Nanobody design against a Helicobacter GP-PDE domain-containing protein

Target sequence: MLILGHPLIPSPRFIFIKNTDDIHSSTNNDIVYFEAHPKNLELAKYCFENSVNFSVVFLLHKTETDIFFLFNAFKPHYYIFKDIKQAITAQSHATNYLLDSKILFSMDLNDTELWEICAKNQIDGVISKDLILLK

Starting nanobody (VHH): QVQLVESGGGLVQAGGSLRLSCAASGFISLIDVMAWYRQAPGKEREWVAAIKLSDGRTKYADSVKGRFTISRDNAKNTVYLQMNSLKPEDTAVYYCYVPLERPYWGQGTQVTVSA

The site on the target, a Helicobacter GP-PDE domain-containing protein or one domain of it, combined a largely hydrophobic helical surface (including F69, L70, A73, F74, H93 and Y97) with loop residues K75, L98, L99 and D100. Numbering is sequential along each chain rather than by an antibody scheme, and both chains have a Y97. All structures and effects described here were computed, not measured.

Round 1 made the swap E101F in CDR3, where the glutamate had grazed target F69 and L70. The result was a better predicted binder and became the reference, the running best on which further swaps were made. The phenylalanine packed against target A73 and F74, probably covering nonpolar surface that suited a carboxylate poorly.

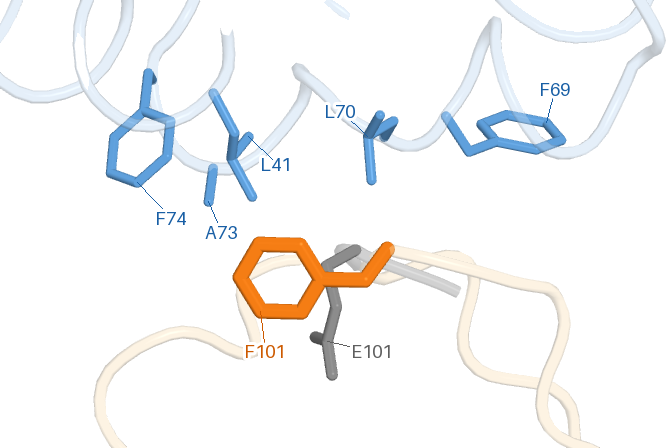
E101F near target F69, L70, A73 and F74, with the old side chain gray, the new one orange and target residues blue. Each close-up shows one of several predicted models, with close polar atoms joined by dashes; some don't hold up in repeat predictions, and the text doesn't count them.

Round 2 tried P103R at a CDR3 proline that lightly touched target D66. It underperformed in silico and was dropped. The arginine formed a salt bridge with target D66 and lay against F69, so the contacts did not explain the loss.

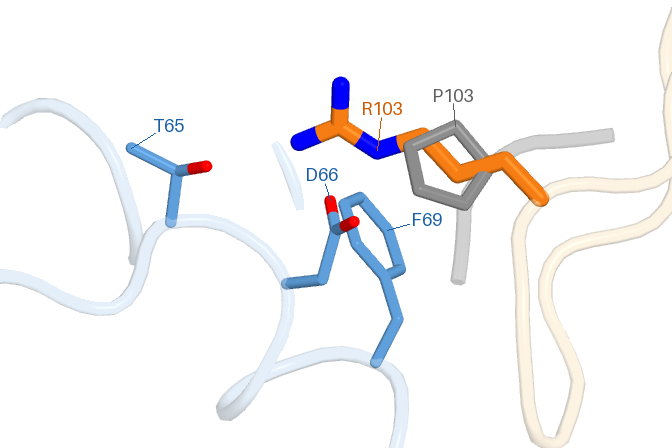
P103R beside target T65, D66 and F69.

In round 3, F101D replaced the ring resting on target A73 and F74. The swap was predicted to diminish binding, and the phenylalanine stayed. The aspartate contacted target L70 instead, supporting the inference that this patch favored a large hydrophobic group over an acid.

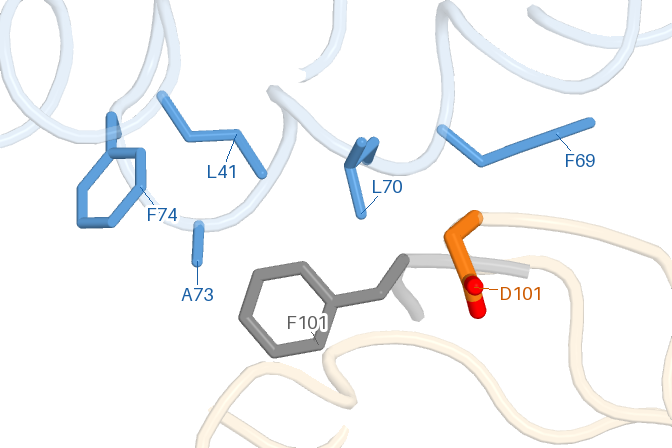
F101D with target L70, A73 and F74.

Round 4 introduced Y97R in CDR3, whose tyrosine packed against the target's Y97. This variant was predicted to bind worse and was set aside. The arginine kept that packing and hydrogen-bonded to the same residue, while binder A35, W47 and P99 gained contacts. The cost of partly burying a charge may have outweighed those additions.

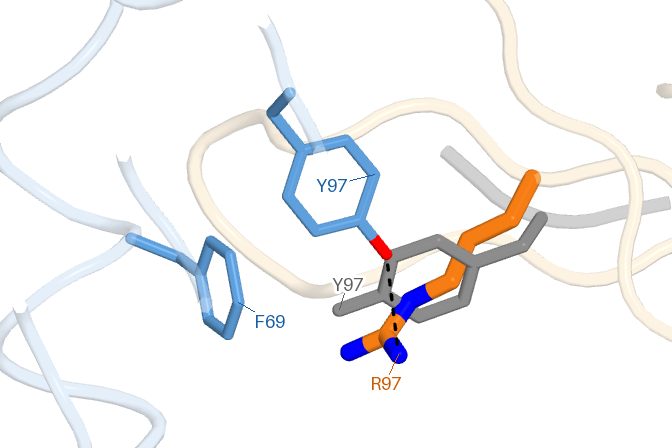
Binder Y97R facing target F69 and Y97.

Round 5 exchanged the same tyrosine, lying against target Y97, through Y97W. The design was a poorer predicted binder, leaving the reference unchanged. Tryptophan reached target F69 as well as Y97, but binder P99 lost its contact with target Y97, so the larger ring may have crowded its neighbor.

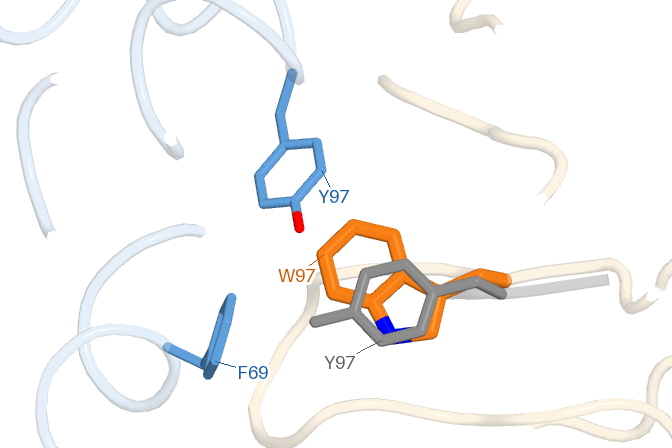
Binder Y97W facing target F69 and Y97.

Round 6 paired D55S, at a CDR2 position without steady target contact, with F101E, at the ring on target A73 and F74. The pair was expected to hurt greatly and was discarded. The nanobody could not be placed reliably on the target. Losing the ring probably contributed, though the serine's effect was not isolated.

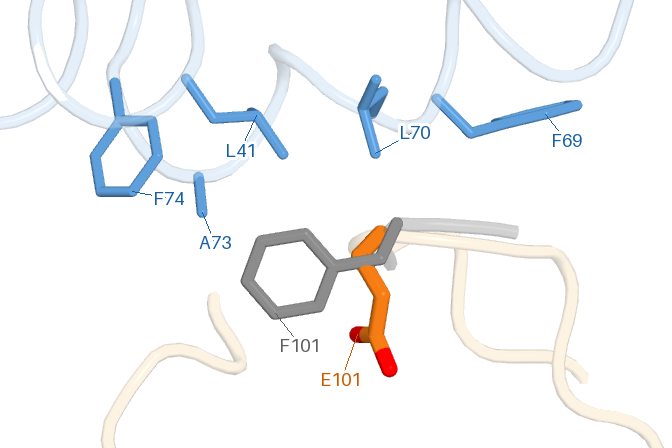
F101E among target F69, L70, A73 and F74.

Round 7 tested L100R at the CDR3 leucine that sat against target A73. Predicted to bind far worse, it was not kept. No dependable bound arrangement emerged; a long, charged side chain plausibly fitted badly on this small nonpolar spot.

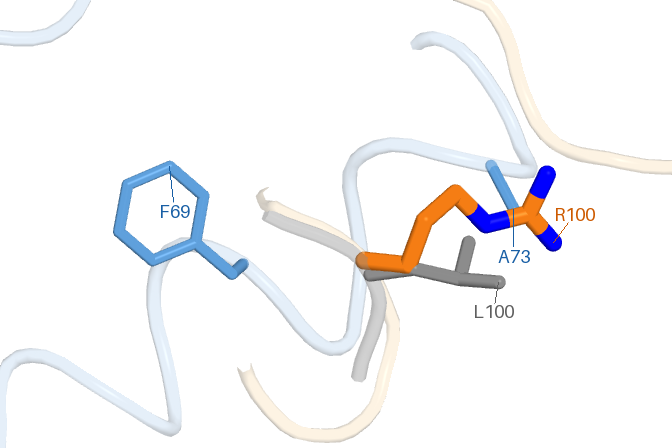
L100R near target F69 and A73.

Round 8 combined A35L, at a CDR1 alanine with no consistent contact, and L100H, at the leucine on target A73. The combination underperformed in silico, and neither swap was retained. Binder L35 reached target Y97, but framework Y37 stopped packing there, and the histidine only brushed target A73. Either change could have been responsible.

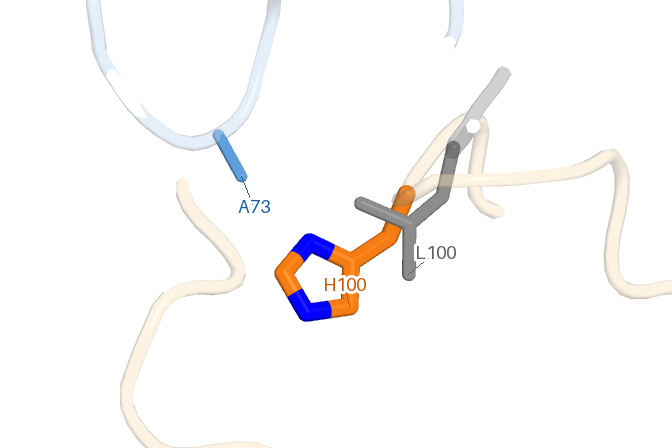
L100H beside target A73.

Round 9 made K59V in CDR2, where the lysine lay along target T95, N96 and L98, and P99Y in CDR3, where the proline met target F69 and Y97. This much poorer predicted binder was dropped. The valine lost target T95. The tyrosine left target Y97, packing against D66, F69 and L70 and hydrogen-bonding to the D66 backbone. Its bulk may have shifted the loop, but the two effects could not be separated.

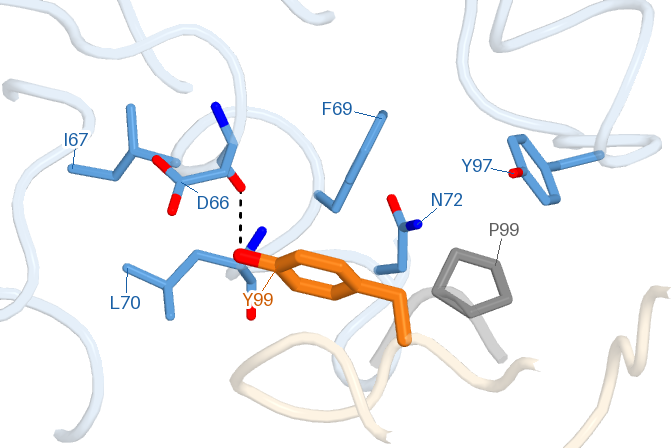
P99Y with target D66, F69, L70 and Y97.

Round 10 applied V33T to a CDR1 valine in contact with target Y97. The swap was predicted to boost binding and entered the reference. Threonine preserved the packing and added a hydrogen bond to that residue's backbone. Binder L30 also picked up target A73, and framework W47 bonded to the target N96 backbone. The likely advantage was a hydroxyl added with almost no change in shape.

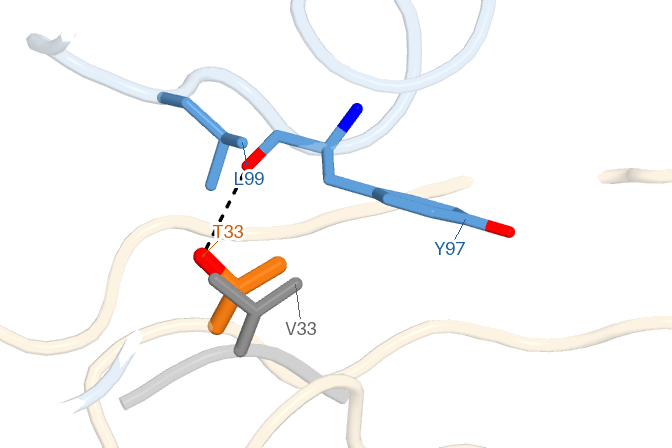
V33T next to target Y97 and L99.

Round 11 reversed a CDR2 charge with K52D. The lysine had packed against target L98, hydrogen-bonded to its backbone and formed a salt bridge with target D100. The swap was predicted to diminish binding sharply, so the lysine remained. The modelled complex was too uncertain to read, but a short acid would presumably lose these interactions and repel target D100.

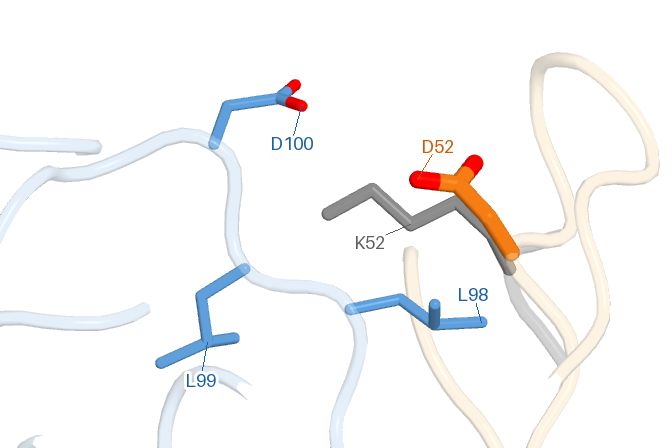
K52D by target L98, L99 and D100.

Round 12 joined F101E and R102E in CDR3. The phenylalanine had covered target A73 and F74 and shared a backbone hydrogen bond with L70, while the arginine skimmed target F69. The pair heavily underperformed in silico and was discarded. Binder E101 packed only against target L70, E102 had no stable contact, and binder L100 and P103 lost their packing. Binder D55 also came near the like-charged target D100. The adjacent acids may have loosened CDR3 from the hydrophobic surface.

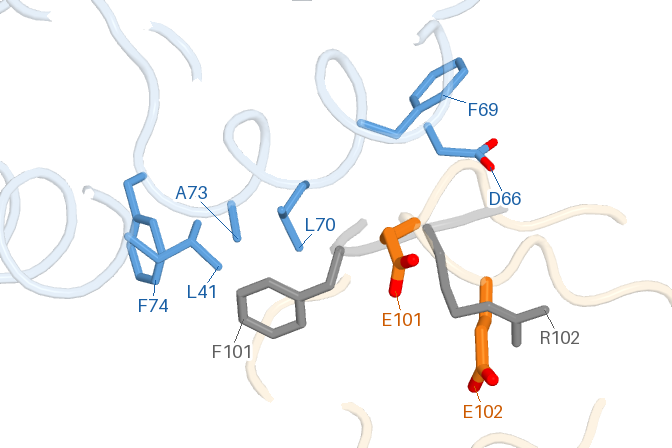
F101E and R102E with target F69, L70, A73 and F74.

Round 13 tried P99W at the proline touching target F69 and Y97. It was expected to hurt, and the reference stood. Tryptophan contacted target F68, F69, H93 and Y97, with its backbone bonding to the last. Binder A35 gained target Y97, but binder L30 lost target A73, suggesting that accommodating the ring disturbed the fit elsewhere.

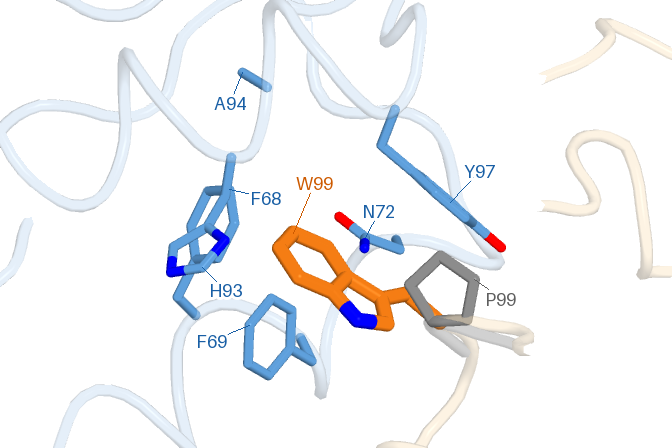
P99W among target F68, F69, H93 and Y97.

Round 14 coupled R57N, at a CDR2 arginine salt-bridged to target D100, with P99E, at the proline on target F69 and Y97. The variant outperformed the reference in silico and replaced it. The asparagine gave up the salt bridge and scarcely reached target L98. The glutamate packed against target F69, H93 and Y97, hydrogen-bonded to N72 and H93, and bonded through its backbone to target Y97. Binder T33, A35 and A50 gained contacts, while Y37 and L100 lost theirs. The glutamate's polar network was a plausible cause, but neither swap was tested alone.

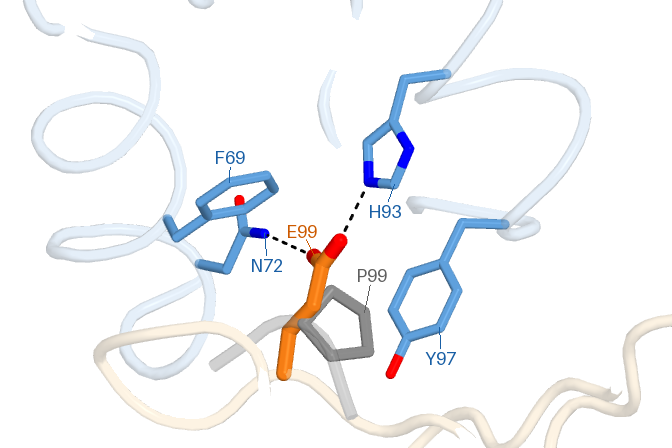
P99E with target F69, N72, H93 and Y97.

Round 15 made T33K at the threonine that packed against target Y97 and shared two hydrogen bonds with it. The variant was predicted to bind much worse and was not adopted. No trustworthy placement was found; lysine was probably too long, and too costly to bury, where valine and threonine had fitted.

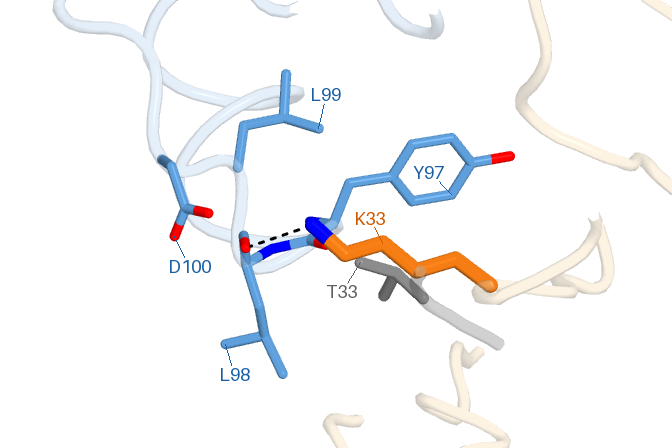
T33K near target Y97, L98, L99 and D100.

The best design carried V33T, R57N, P99E and E101F. It was a far better predicted binder than the starting nanobody, with a confidently modelled interface.

Final sequence: QVQLVESGGGLVQAGGSLRLSCAASGFISLIDTMAWYRQAPGKEREWVAAIKLSDGNTKYADSVKGRFTISRDNAKNTVYLQMNSLKPEDTAVYYCYVELFRPYWGQGTQVTVSA

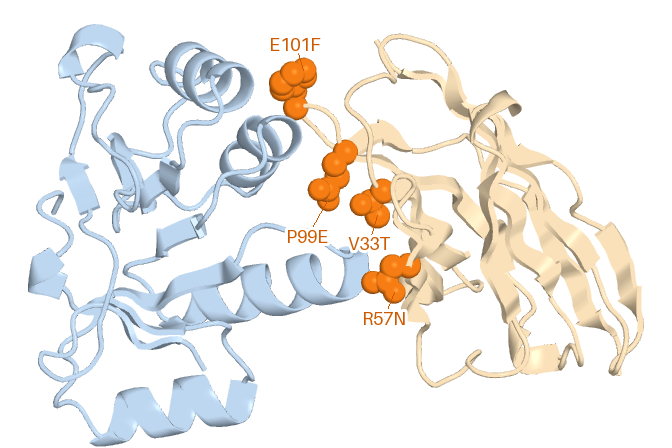
The final complex, with the target pale blue, the binder pale orange and side chains that differ from the start as orange spheres.

Overall, the predictions favored a binder that surrounded target Y97 with a threonine at 33, a tyrosine at 97 and, in combination with N57, a glutamate at 99 reaching target N72 and H93. They favored phenylalanine at binder 101 over target L70, A73 and F74, with leucine retained at binder 100, and lysine at binder 52 beside target L98 and D100. Binder W47 and K59 supported the interface around target N96, and binder D32 paired with target K75. The changes to avoid were acids at binder 52 or 101, long basic side chains at 33, 97, 100 or 103, and tryptophan at 97 or 99, even where they added contacts.